# Side-chain replacements in a nanobody against a bacterial head-tail adaptor protein

The starting design was a 124-residue nanobody modelled against strands and loops of a bacterial head-tail adaptor protein. It sat mainly on CDR2 and CDR3, with a smaller contribution from CDR1.

Target sequence: MIRKKAQTYNDGTLKIYSVGNVSAPGDMPKDGLTLKETLRYHERTVGNQRYYVAMQAGAKVDAVLRCPLRRDVSAQDVAIPNDGKQYRITRVQYPEDAEPPSMDLTLERVTQNYELA

Starting nanobody sequence: EVQLVESGGGLVQPGGSLRLSCAASGFTISDYNMSWVRQAPGKGLEWVAVIMPDDGETDYVDSVKGRFTISRDNAKKSLYLQMNSLRAEDTAVYYCARIAKGGLAYYPEAIDVRGQGTLVTVSS

Structure prediction before any mutation:
Amino acid sequence: MIRKKAQTYNDGTLKIYSVGNVSAPGDMPKDGLTLKETLRYHERTVGNQRYYVAMQAGAKVDAVLRCPLRRDVSAQDVAIPNDGKQYRITRVQYPEDAEPPSMDLTLERVTQNYELA
Amino acid sequence: EVQLVESGGGLVQPGGSLRLSCAASGFTISDYNMSWVRQAPGKGLEWVAVIMPDDGETDYVDSVKGRFTISRDNAKKSLYLQMNSLRAEDTAVYYCARIAKGGLAYYPEAIDVRGQGTLVTVSS
Repeated sequence: MIRKKAQTYNDGTLKIYSVGNVSAPGDMPKDGLTLKETLRYHERTVGNQRYYVAMQAGAKVDAVLRCPLRRDVSAQDVAIPNDGKQYRITRVQYPEDAEPPSMDLTLERVTQNYELA
Repeated sequence: EVQLVESGGGLVQPGGSLRLSCAASGFTISDYNMSWVRQAPGKGLEWVAVIMPDDGETDYVDSVKGRFTISRDNAKKSLYLQMNSLRAEDTAVYYCARIAKGGLAYYPEAIDVRGQGTLVTVSS
């Protein structure tokens, strides 16, 4: 009998932000980041399939991070893992076999950093 | 002191095989993303293979898939790269690398420890 290991999230901590208007009242609109979640993560391999799909869409996949399942995390949110760099979440997947319940976040490095709120 | 020491490089004919070894000291290799990167003459570093902490998932650059195998042995504190069906284009200095905690494995700038490298030459 082969026993499946429980999923762990030991690689680091990431902060997930929503992107929205952070302009002061009366100022021109400006997008910035509002903290939404702080989660631990385990880095997954990107894999040929995810890389191929990203190249067809003209995007580069920089990382895939597995986190505990949260339902308020969506595509186009911004993630900052331990390296302090900003990544856009381009895809959220929910692996059915993970225990405890998990989500896989596909990340692409942003070209220009947002302001933190 | 954290160290990585590569060995096993050499001259080999196309179609041949080599096994590279990397002796790690001062840390537990299964706690880190570990990788092999290479630098061909006159070129920048190219990521070759990665093995993830704990669960041991592996990934490879497309040009070596099916030919190279990364592995680790935690008891021997060693990382390996088995290289089969070698081609002239595989000629490079190969480095064993540790990725900083929380750094992303596909990013060479996340390397915090790298060995001095071992030369692999594939030539007729």

CDR2 lay along target residues H42 to G47, while CDR3 reached target D11, E43, V46, D62, K85 and Y87. Numbering is sequential along each chain and follows no antibody scheme. All structures and effects on binding were computed, and none was measured. Each mutant was built on and compared with the best design so far, called the template.

1. The first mutant was T58S+Y107G. In CDR2, T58 grazed target T45, and in CDR3, Y107 hydrogen-bonded to target D62 and rested against D62 and Y87. The mutant underperformed in silico and could not be placed reliably on the target. Glycine may have made CDR3 too flexible, although the two replacements were not tested separately.

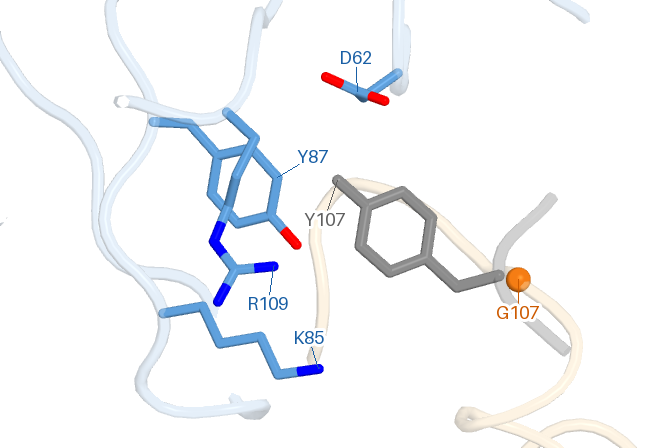
Y107G laid onto the template's pose near target D62, K85 and Y87, with the old side chain gray, the new one orange and target residues blue. These views use one predicted model apiece and draw its polar contacts as dashes; the text follows the consensus of the predictions, so the two can differ.

2. A105R+Y106N changed adjacent CDR3 residues. The A105 backbone hydrogen-bonded to target E43, while Y106 lay against target V46 and hydrogen-bonded to its backbone. By the model, this mutant was less likely to bind. No dependable pose emerged, possibly because arginine crowded the loop or asparagine could not match the reach of tyrosine.

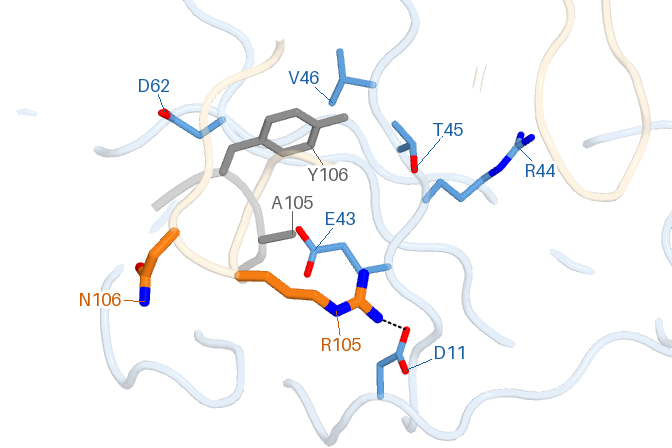
A105R+Y106N with target D11, E43 to V46 and D62.

3. Y106V replaced only the tyrosine that contacted target V46. It was predicted to be harmful, and the binding mode was uncertain. Valine is hydrophobic but short and has no hydroxyl, which suggests that a small nonpolar group could not substitute for the ring and its hydrogen bond.

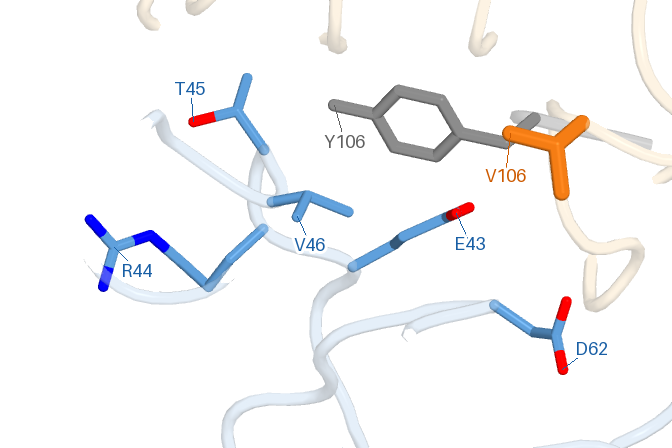
Y106V with target E43 to V46 and D62.

4. L104I+Y107D altered the leucine nestled among target E43, A63 and Y87, together with the tyrosine on target D62 and Y87. The pair underperformed in silico, without a reliable pose. Isoleucine branches closer to the backbone than leucine and may have fitted the site poorly, but its effect was not isolated.

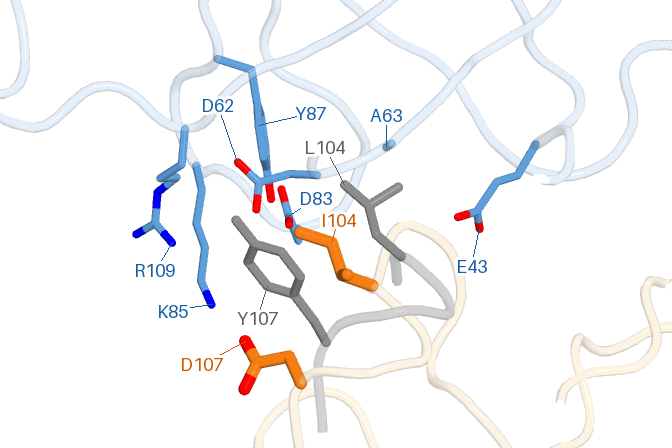
L104I+Y107D laid onto the template's pose near target E43, D62, A63 and Y87.

5. T58V+Y107S returned to the threonine beside target T45 and the tyrosine on target D62 and Y87. This mutant was far more likely to bind, by the model, and became the template. V58 still only brushed T45, S107 made no lasting contact, and the pose shifted. Binder M52 now met target R44, and binder D62 met target Y51. Hydrogen bonds from binder N33 to target E43 and binder D55 to target H42 disappeared, as did the packing of binder E57 against R44. Removing the bulky ring may have let the nanobody settle differently, though this mutant alone could not assign the gain.

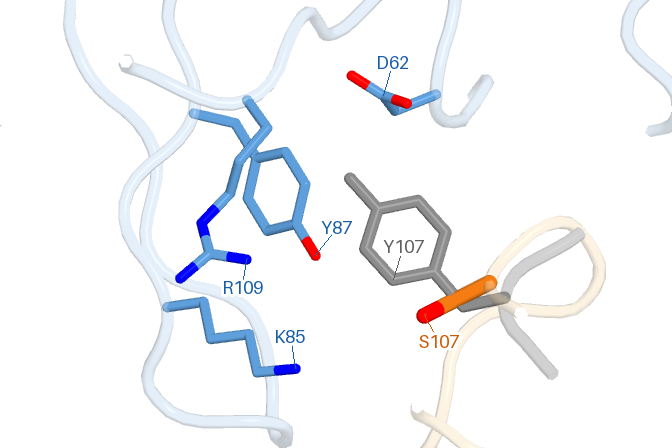
Y107S with target D62, K85, Y87 and R109.

6. P108L replaced a CDR3 proline that had no persistent contact with the target. It outperformed the template in silico and was carried forward. Leucine made no persistent contact either, so the contacts did not explain the gain. Release of proline's backbone constraint was one possibility.

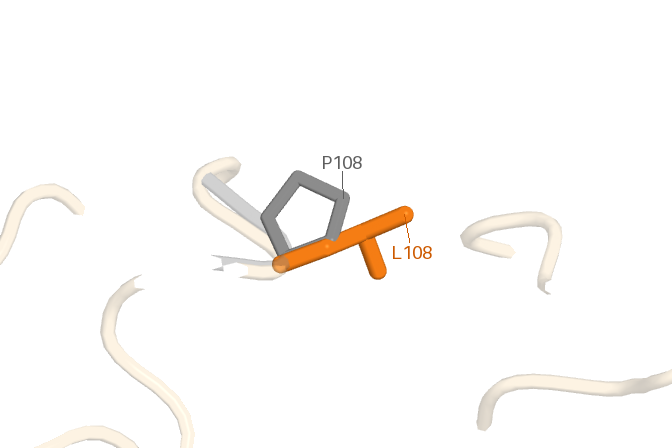
P108L, with no target residue close enough to be drawn.

7. V58T restored threonine where valine lightly touched target T45. The prediction was essentially unchanged, and the template kept V58. Threonine made the same marginal contact. Elsewhere, binder D55 gained a salt bridge to target K5, and binder E109 lost one to target R109. The indifference of this position suggested that Y107S had supplied the gain in mutant 5.

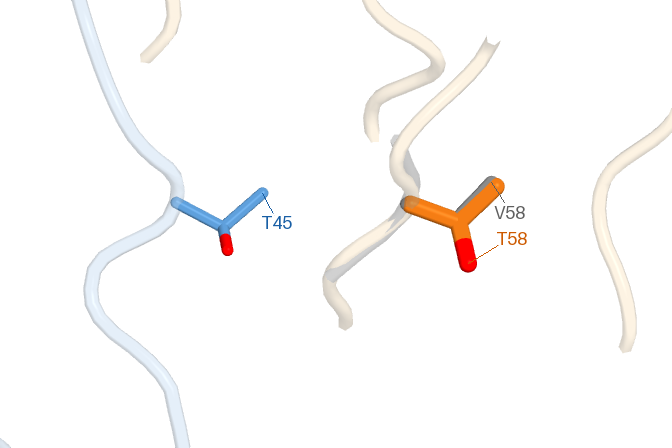
V58T beside target T45.

8. S107D put a negative charge in place of a serine with no regular partner on the target. It was predicted to be harmless but no better, and was not adopted. D107 touched target V61 and formed a salt bridge with target K85, but it also lay near the negative target D83. Contacts from binder D62 to target Y51 and binder E109 to target R109 were lost. These gains and costs may have cancelled.

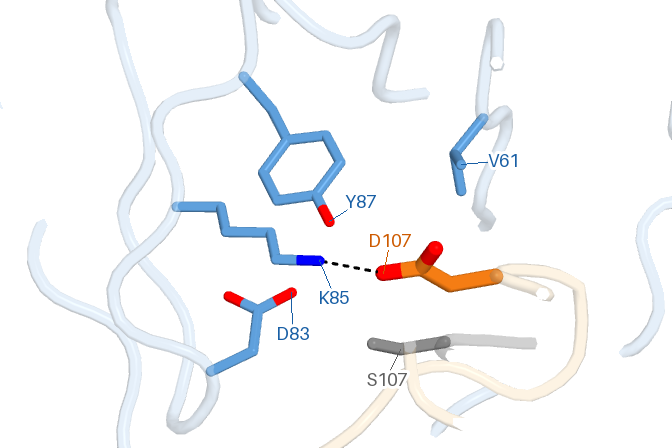
S107D with target V61, D83, K85 and Y87.

9. In L104Y+Y106M, the outgoing leucine sat against target E43, A63 and Y87. The outgoing tyrosine covered target T45 and V46 and hydrogen-bonded to the V46 backbone. The mutant underperformed severely in silico and had no trustworthy pose. Tyrosine may have been too large at 104, and methionine lacked the ring and hydroxyl at 106, so either could have been responsible.

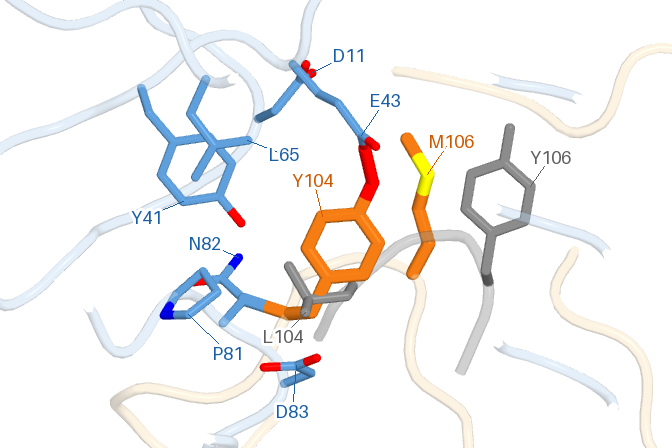
L104Y+Y106M with target D11, Y41, E43, L65 and D83.

10. D59I+Y106H changed two residues that converged on one target loop. D59 lay against target T45 and hydrogen-bonded to the backbone of V46 and G47, while Y106 engaged T45 and V46. The model made binding far less likely and gave no clear placement. Isoleucine's side chain cannot accept hydrogen bonds and histidine is shorter than tyrosine, so both holds on the loop may have suffered.

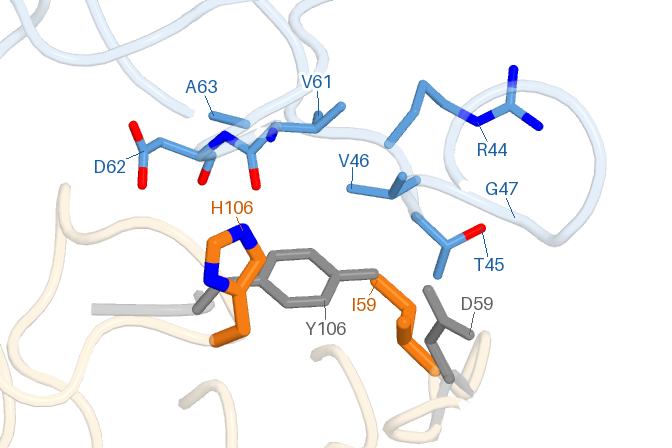
D59I+Y106H laid onto the template's pose near target R44 to G47.

11. L104P exchanged only the leucine lodged against target E43, A63 and Y87. The replacement was predicted to be very harmful, leaving the pose unresolved. Proline probably gave up the leucine's packing and may also have distorted the CDR3 backbone.

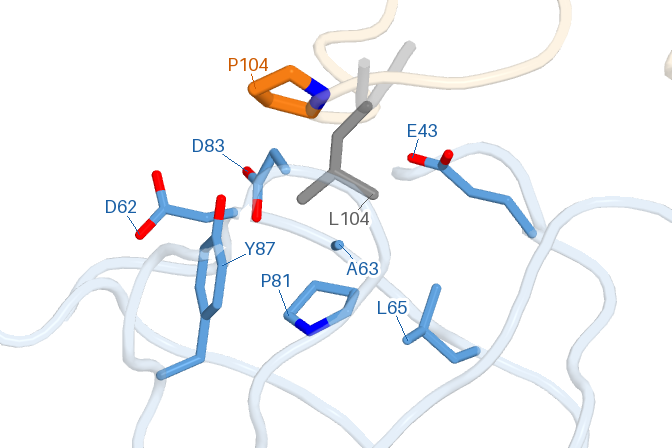
L104P with target E43, A63, L65 and Y87.

12. D59Y replaced the aspartate that touched target T45 and bonded to the backbone of V46 and G47. In silico it underperformed by a wide margin, and no convincing complex formed. Together with mutant 10, this suggested that the target loop suited a compact hydrogen-bond acceptor better than a bulky or hydrophobic group.

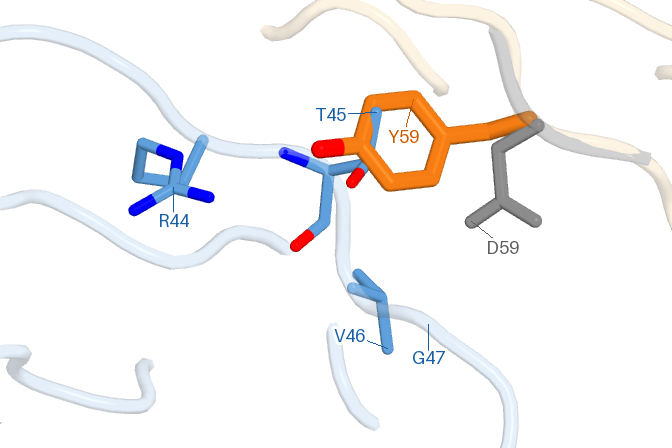
D59Y laid onto the template's pose near target R44 to G47.

13. V58A shortened the valine at the edge of target T45. The mutant was about as likely to bind, by the model, and the template was retained. Alanine also just skimmed T45. The similar results for alanine, valine and threonine implied that this side chain contributed little.

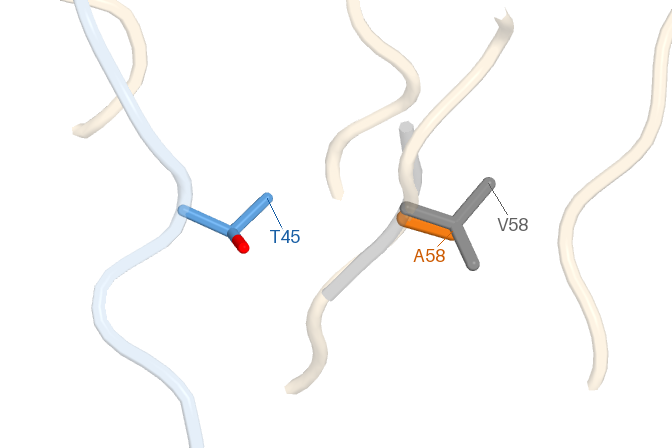
V58A beside target T45.

14. G103N+A105K enlarged two small CDR3 residues. G103 scarcely reached target E43, and A105 bonded to it through the backbone. The combination was predicted to be strongly harmful and yielded no reliable pose. As in mutant 2, a long cationic residue at 105 may have lacked room, although the loop might instead have needed glycine at 103.

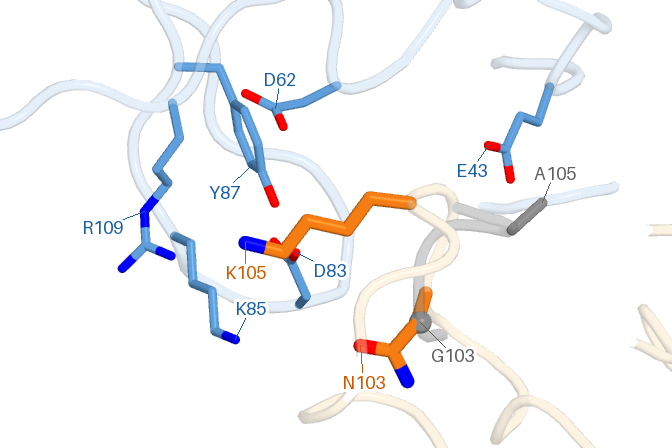
G103N+A105K laid onto the template's pose near target E43, D62, D83 and Y87.

15. N33K+S107D paired a change in CDR1, where N33 now only grazed target E43, with replacement of S107, which had no stable contact. This mutant outperformed the template in silico and replaced it. K33 formed salt bridges with target D11 and E43, and D107 again paired with target K85 while lying near D83. Binder E57 gained a hydrogen bond to the target T45 backbone, whereas binder M52, Y106 and E109 lost contacts with target R44, T45 and R109, respectively. Because S107D alone had been neutral, the gain most likely came from placing lysine between two acidic residues.

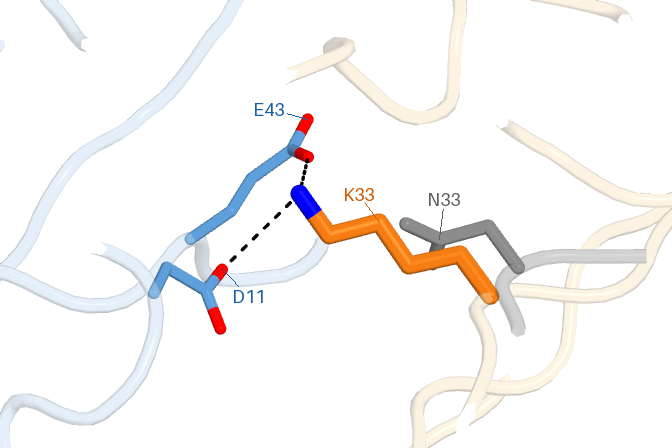
N33K with target D11 and E43.

16. K33R+M52R replaced the lysine bridging target D11 and E43 and the methionine resting on target E43 and T45. By the model, the mutant was far less likely to bind, and it was not kept. R33 retained both salt bridges, while R52 paired with D11 and hydrogen-bonded to the E43 backbone. However, binder E57 lost its salt bridge to target R44 and its bond to the T45 backbone, and binder L104 lost contact with target A63. Two large cations at one acidic patch may have displaced the neighbouring contacts, but neither was tested alone.

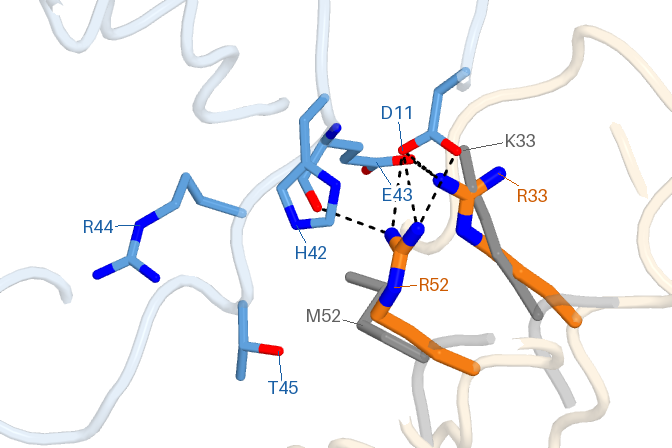
K33R+M52R with target D11 and H42 to T45.

The best design was mutant 15, which carried N33K+T58V+Y107D+P108L relative to the start. It was predicted to be far more likely to bind than the starting design, and its interface was modelled with confidence.

Final nanobody sequence: EVQLVESGGGLVQPGGSLRLSCAASGFTISDYKMSWVRQAPGKGLEWVAVIMPDDGEVDYVDSVKGRFTISRDNAKKSLYLQMNSLRAEDTAVYYCARIAKGGLAYDLEAIDVRGQGTLVTVSS

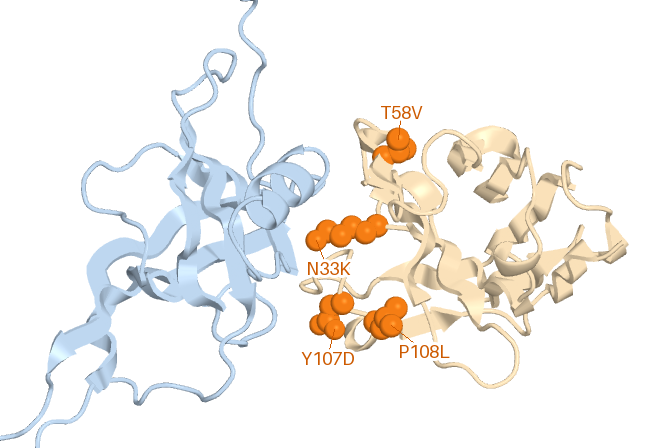
The final complex, with the target pale blue, the binder pale orange and side chains that differ from the start as orange spheres.

Overall, the predictions favored a binder that held the target's E43 to G47 segment with both CDR2 and CDR3. The central residues were a leucine at 104 against target E43, A63 and Y87, a tyrosine at 106 on target V46, and an aspartate at 59 bonded to the target backbone at G47 and paired with R50. Every mutant that changed one of these underperformed. Around them, the preferred design matched charges, with binder K33 on target D11 and E43, binder E57 on target R44, and binder D107 and E109 on target K85, while binder M52 supplied packing.

The model also favored serine or aspartate over tyrosine at 107 and leucine over proline at 108, and it accepted several small residues at 58. It disfavored bulky or hydrophobic residues at 59, proline at 104 and valine at 106. On the less direct evidence of paired replacements, it also argued against enlarging G103 and A105, placing glycine at 107, and putting arginines at both 33 and 52.